Side-chain swaps in a minibinder against translation initiation factor IF-3

The target is translation initiation factor IF-3 from the Parcubacteria group.

Target sequence: MQKHFEKRLHLNNQIRASQIQVIDFDGKQLGILPTHEALRLANERALDLVEVSPTAQPPIAKIMDYGKYMYQKEKREREGRPGKSPAQEIKTVKIGFKTGAHDLLVRAEQAARFLQKGHRVKLELALRGREKSMADLGRTKLESFVKMISEPFILEEQAKRSPSGFNLLIKPENKK

Starting binder sequence: DEEEKEIAKDFLEIARDLIKILKIIAKRNPRYKEKVRKLLKQLKKDLKKFAKKYGVNSEDAKEVKKQMEKFLKILNQ

Backbone model:
Amino acid sequence: MQKHFEKRLHLNNQIRASQIQVIDFDGKQLGILPTHEALRLANERALDLVEVSPTAQPPIAKIMDYGKYMYQKEKREREGRPGKSPAQEIKTVKIGFKTGAHDLLVRAEQAARFLQKGHRVKLELALRGREKSMADLGRTKLESFVKMISEPFILEEQAKRSPSGFNLLIKPENKK
Amino acid sequence: DEEEKEIAKDFLEIARDLIKILKIIAKRNPRYKEKVRKLLKQLKKDLKKFAKKYGVNSEDAKEVKKQMEKFLKILNQ
């Protein structure tokens, strides 16, 4: 039945086209780019390159957080049932191994805003390719990043290894 | 060999960025001073381990080590 074949989008290395139309994470159209260049841009942003329209010519891909996209899509498809309560929705903030200090400040402010609104926040550091050989440095970077967050928080889960790098979980500190 | 050269370059680039990050943290929140010191010592340990493993003894590695030592001196004041 159609339900067994989920509408899975091709991402990152699964994209076969040599050129694709690229939409940036903020909705800005970047035009037609070679796929390897689009992958580089997605990696710099610590996001995924997701082929959202494979039937377009060239195919259309968007730089986005695929896990968040799938979670939100599944929530919508369960119509009539709210997802878990809003307090159980976890907001994700991703950083990359090569994300610079300025961009990290932007991401830390984003995390602070999520905490201000009462959300739990999952902080992820992506390790790609040869970066995986420097896992200790990646862990240190994620642990340093969390200390850039200006909003008070409680460390709910310490940094732990995941298939794509490291993540940790924080929650608001008794804030309304 | 060429792979090791790229790994060393990436390591040093990230180490420099981490020093900048740790300075920002210490400036913004003095309560993190001790945690910043611990993280910087961990970074110094990681650089030493990495340099030994990959044979990195360039002027860039010495410069990064100097930056860490200067920052540690400031933190210890």

All structures and outcomes below are computed predictions, and none has been tested experimentally.

1. The first step applies D10S+I24V+Q42M to the starting binder. Asp10, in helix 1, forms salt bridges with target Lys98 and Arg130; Ile24 rests against target Leu105; and Gln42, in helix 2, grazes target Thr140. The combination is predicted to destabilize the complex, so the starting sequence remains the working design. The variant cannot be placed reliably on the target. Losing the charge at position 10 may contribute, but the three effects cannot be separated.

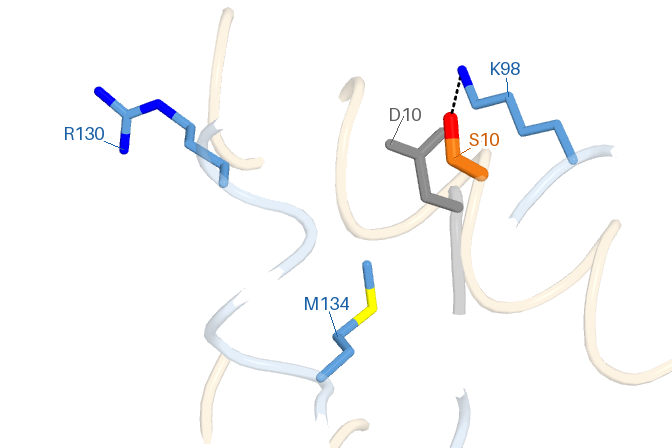
D10S near target Lys98, Arg130 and Met134, with the old side chain gray, the new one orange and target residues blue. In every panel, a dashed line is a polar contact in that particular model; the text follows the consensus of the predictions, so the two can differ.

2. I25M alters a helix 1 residue that lies against target Ser144, Lys147 and Met148. The result is a large predicted loss, and the swap is dropped. No dependable binding geometry emerges, though the longer methionine may not fit the space available.

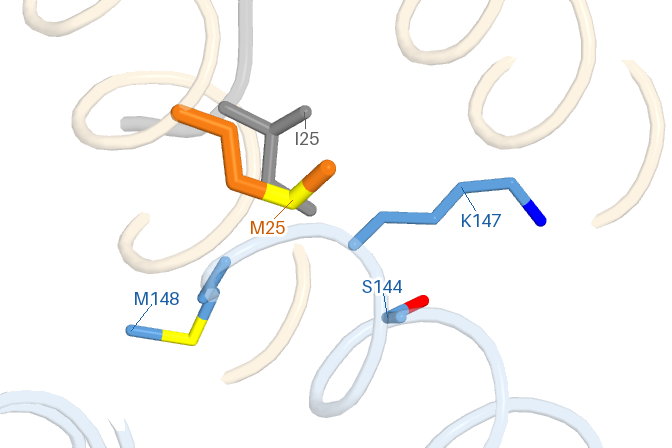
I25M beside target Ser144, Lys147 and Met148.

3. D10P replaces the aspartate paired with target Lys98 and Arg130. It is predicted to be damaging and is not kept. The binder's placement becomes uncertain. Proline removes the negative charge and lacks the backbone NH used in helical hydrogen bonds, and either could matter.

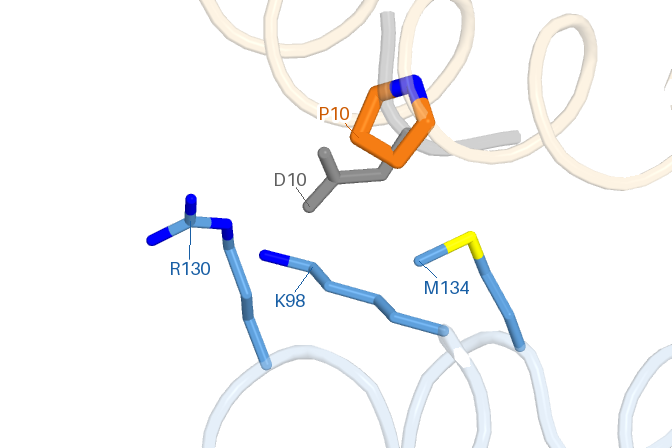
D10P with target Lys98, Arg130 and Met134.

4. I21R changes a helix 1 isoleucine seated among target Ala101, Leu104 and Met148. The swap is predicted to destabilize the complex and is discarded. Its contacts cannot be assigned with confidence, but this nonpolar patch probably accommodates a long, charged side chain poorly.

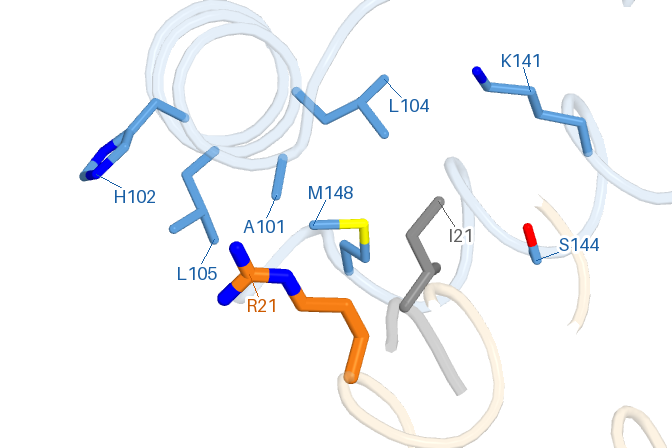
I21R amid target residues including Ala101, Leu104 and Met148.

5. I24M exchanges the helix 1 residue touching target Leu105. It is predicted to be tolerated, without benefit, and the working design stands. Methionine reaches target Ala101 as well as Leu105, which suggests that extra nonpolar contact here is worth little.

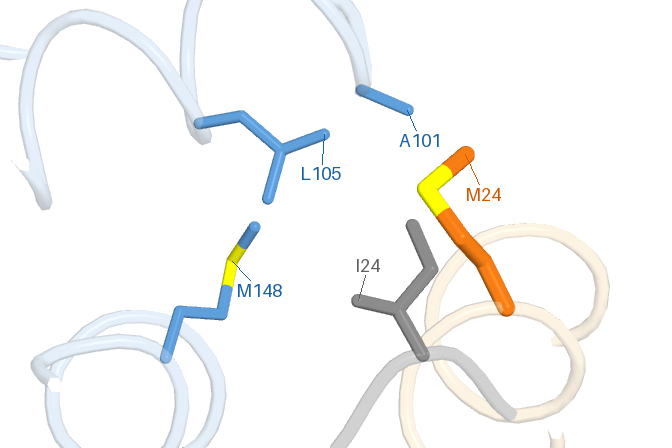
I24M near target Ala101, Leu105 and Met148.

6. I14Q acts on the middle of helix 1, where Ile14 contacts target Phe97, Lys98 and Leu137. The predicted gain is large, and this variant becomes the working design. Gln14 retains the first two contacts, gives up Leu137 and hydrogen-bonds to target Lys141. Its methylene groups probably preserve packing while its amide supplies a partner for the lysine, which isoleucine cannot do. Elsewhere, binder Asp10 and Asp46 settle against target Met134 and Asp136, respectively, and binder Ile24 eases away from target Leu105.

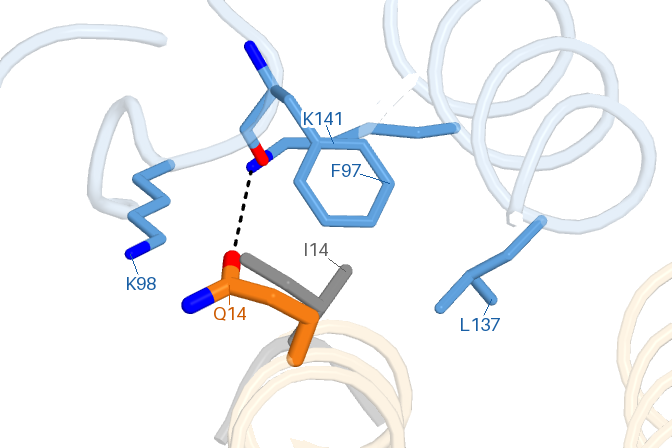
I14Q among target Phe97, Lys98, Leu137 and Lys141.

7. I7Y+F11V+L39N spans both helices. Ile7 contacts target Arg130 and Met134, Phe11 covers target Met134 and Leu137, and Leu39 meets target Glu143 and Ser144. Together the swaps are predicted to be severely damaging, and they are rejected. No reliable bound arrangement is found. Enlarging one hydrophobic residue, shrinking another and making a third polar probably disrupts packing, although no single swap can be blamed.

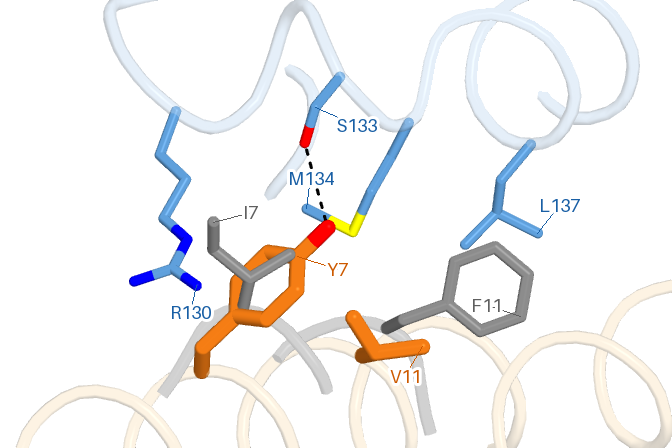
I7Y+F11V with target Arg130, Ser133, Met134 and Leu137.

8. In I24F+R28W+Y54Q, Ile24 starts in faint contact with target Ala101, Leu105 and Met148, Arg28 leans on target Leu105, and Tyr54 skims target Ser133. Predicted stability is essentially unchanged, and the swaps are not adopted. Trp28 lies against target Ser150, while Phe24 and Gln54 find no lasting partner. Binder Ile25 and Phe50 also lose contact with target Ser144 and Met134, respectively. The swapped positions appear peripheral, though opposing effects could cancel.

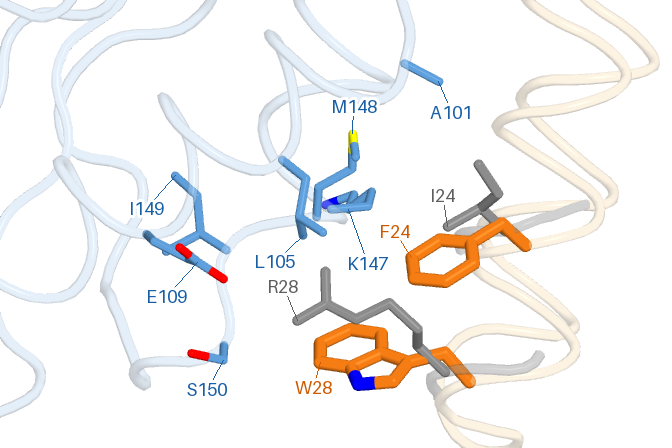
I24F+R28W near target residues including Ala101, Leu105, Met148 and Ser150.

9. R28D reverses the charge of the residue late in helix 1 that touches target Leu105. The swap is predicted to be neutral, leaving the working design as it is. Asp28 makes no persistent target contact, so the arginine seems to contribute little in this background.

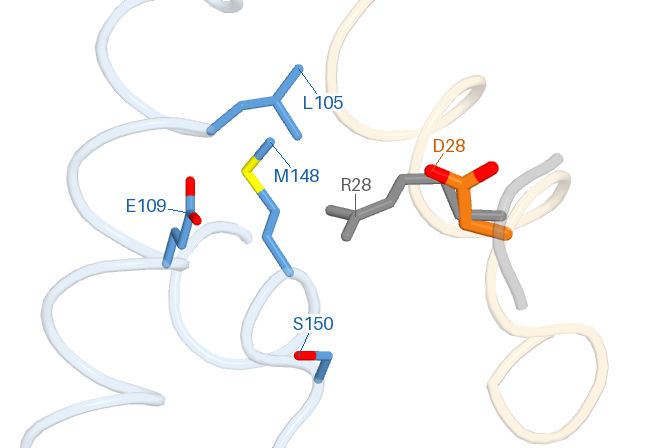
R28D with target Leu105, Glu109, Met148 and Ser150.

10. D46L replaces a helix 2 aspartate that hydrogen-bonds to target Thr140 and sits against the likewise negative target Asp136. It is predicted to stabilize the complex and is carried forward. Leu46 contacts target Asp136 and Leu137, and relief of charge repulsion is a likely reason for the gain. In addition, binder Leu39 reaches target Lys147, binder Gln42 touches and hydrogen-bonds to target Thr140, and binder Phe50 leaves target Met134.

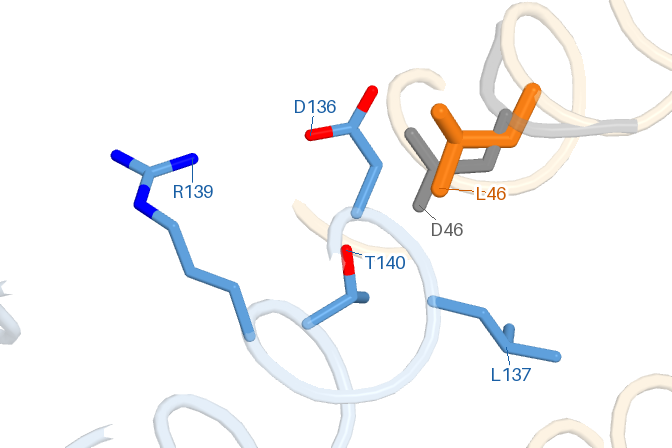
D46L beside target Asp136, Leu137, Arg139 and Thr140.

11. E6L changes a glutamate early in helix 1 that forms a salt bridge with target Arg130. Neither gain nor loss is predicted, and Glu6 stays. Leucine lies along the same arginine, while binder Gln42 loses its packing against target Thr140. Nonpolar contact may compensate for the ion pair, or the pair may be weak.

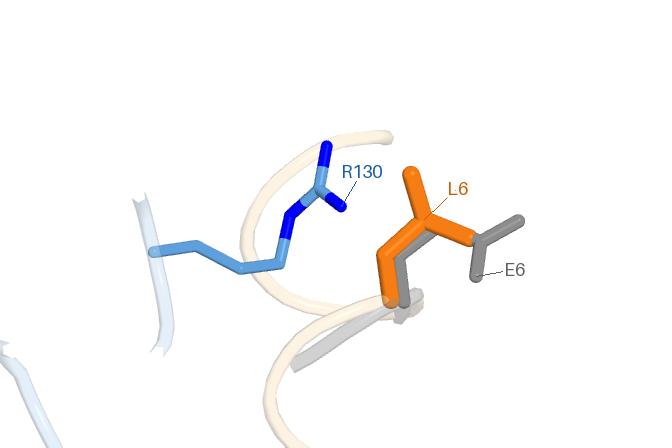
E6L next to target Arg130.

12. L46Q exchanges the leucine resting on target Asp136 and Leu137. It is predicted to be tolerated but no better, so the working design keeps Leu46. Gln46 touches target Asp136 and hydrogen-bonds to its backbone and to target Thr140, against which binder Gln42 no longer rests. Since polar and nonpolar uncharged residues perform alike, the gain at step 10 probably owes more to removing the charge than to adding hydrophobic surface.

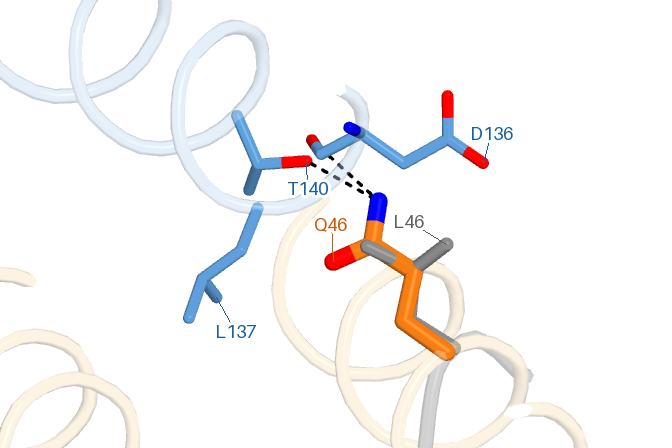
L46Q with target Asp136, Leu137 and Thr140.

13. D10E lengthens the acidic residue that bridges to target Lys98 and Arg130 and touches target Met134. The predicted effect is negligible, and Asp10 is retained. Glu10 contacts Lys98 and Met134 but forms neither salt bridge. Alongside steps 1 and 3, this suggests that exact ion pairing matters less than keeping a negative charge nearby or preserving the helix, which serine and proline support poorly.

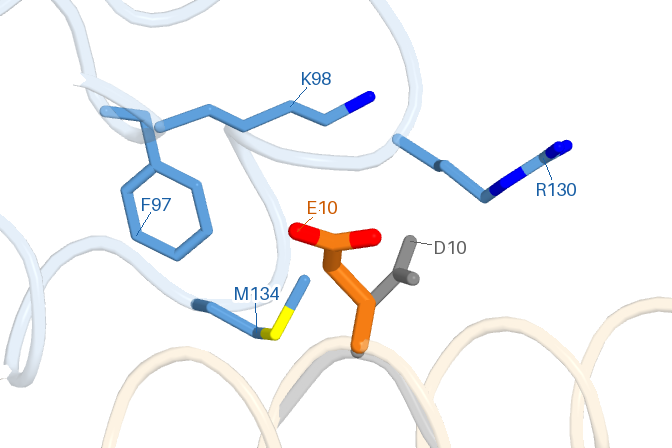
D10E near target Phe97, Lys98, Arg130 and Met134.

14. L18I+I25A+R37K involves both helices. Leu18 contacts target Thr140 and Lys141, Ile25 contacts target Ser144, Lys147 and Met148, and Arg37, in helix 2, has no regular target partner. The set is predicted to be advantageous and enters the working design. Ile18 adds target Leu137, Ala25 keeps Lys147 and Met148, and Lys37 remains unengaged. Binder Ile21 gains target Lys141 and Ser144, and binder Leu22 also meets Ser144. Binder Gln42 loses packing against target Thr140, and binder Lys49 its salt bridge with target Asp136. A smaller residue at position 25 may let helix 1 sit closer, consistent with the loss on methionine, but no swap is tested alone.

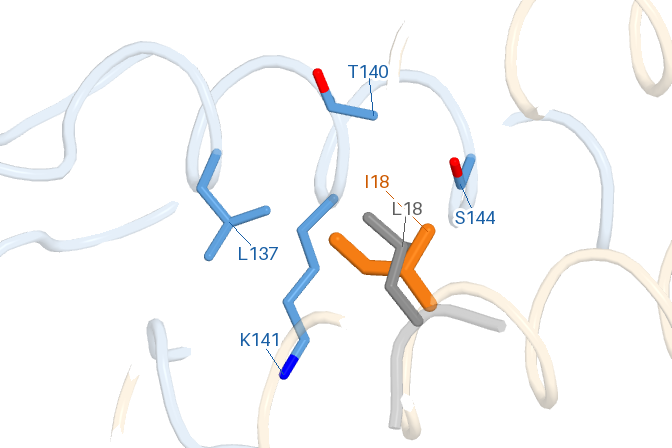
L18I among target Leu137, Thr140, Lys141 and Ser144.

15. I24V shortens a side chain that now rests on target Met148. Predicted stability hardly moves, and the swap is not taken up. Valine keeps the same contact, so the extra carbon seems dispensable. This hints that the loss at step 1 arises from the other swaps, although the background differs.

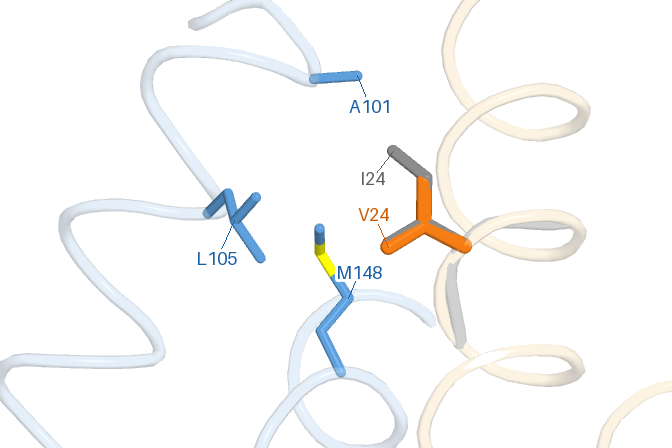
I24V beside target Ala101, Leu105 and Met148.

The best design overall comes from step 14 and carries I14Q+L18I+I25A+R37K+D46L. It shows a large predicted gain over the start, and its interface is modelled with confidence.

Final binder sequence: DEEEKEIAKDFLEQARDIIKILKIAAKRNPRYKEKVKKLLKQLKKLLKKFAKKYGVNSEDAKEVKKQMEKFLKILNQ

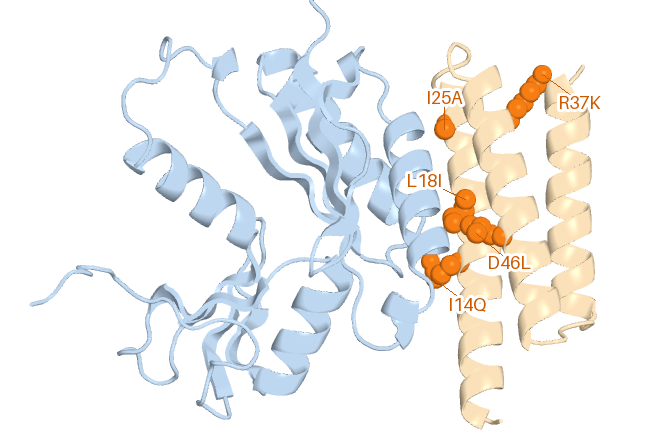
The final complex, with the target pale blue, the binder pale orange and side chains that differ from the start as orange spheres.

Against this target, the predictions favor a hydrophobic stripe on helix 1: Phe11 on target Met134 and Leu137, Ile18 on target Leu137, Thr140 and Lys141, and Ile21 on target Ala101, Leu104 and Met148. Within that stripe, glutamine at position 14 gives the clearest single gain, and it joins binder Asp17 in partnering target Lys141. An acidic residue suits binder position 10, near target Lys98 and Arg130, and a compact one appears to suit position 25. On helix 2, position 46 is best uncharged opposite target Asp136, while Leu39 contacts target Glu143 and Lys147 and Gln42 hydrogen-bonds to target Thr140 and Glu143.

Binder positions 6, 24 and 28 are permissive where tested, although in the final model Arg28 joins loop residues Asn29 and Arg31 in hydrogen bonding to the target backbone from Lys147 to Ser150. The predictions disfavor a binder with proline at position 10, arginine at 21, methionine at 25 or aspartate at 46, as well as the combination I7Y+F11V+L39N.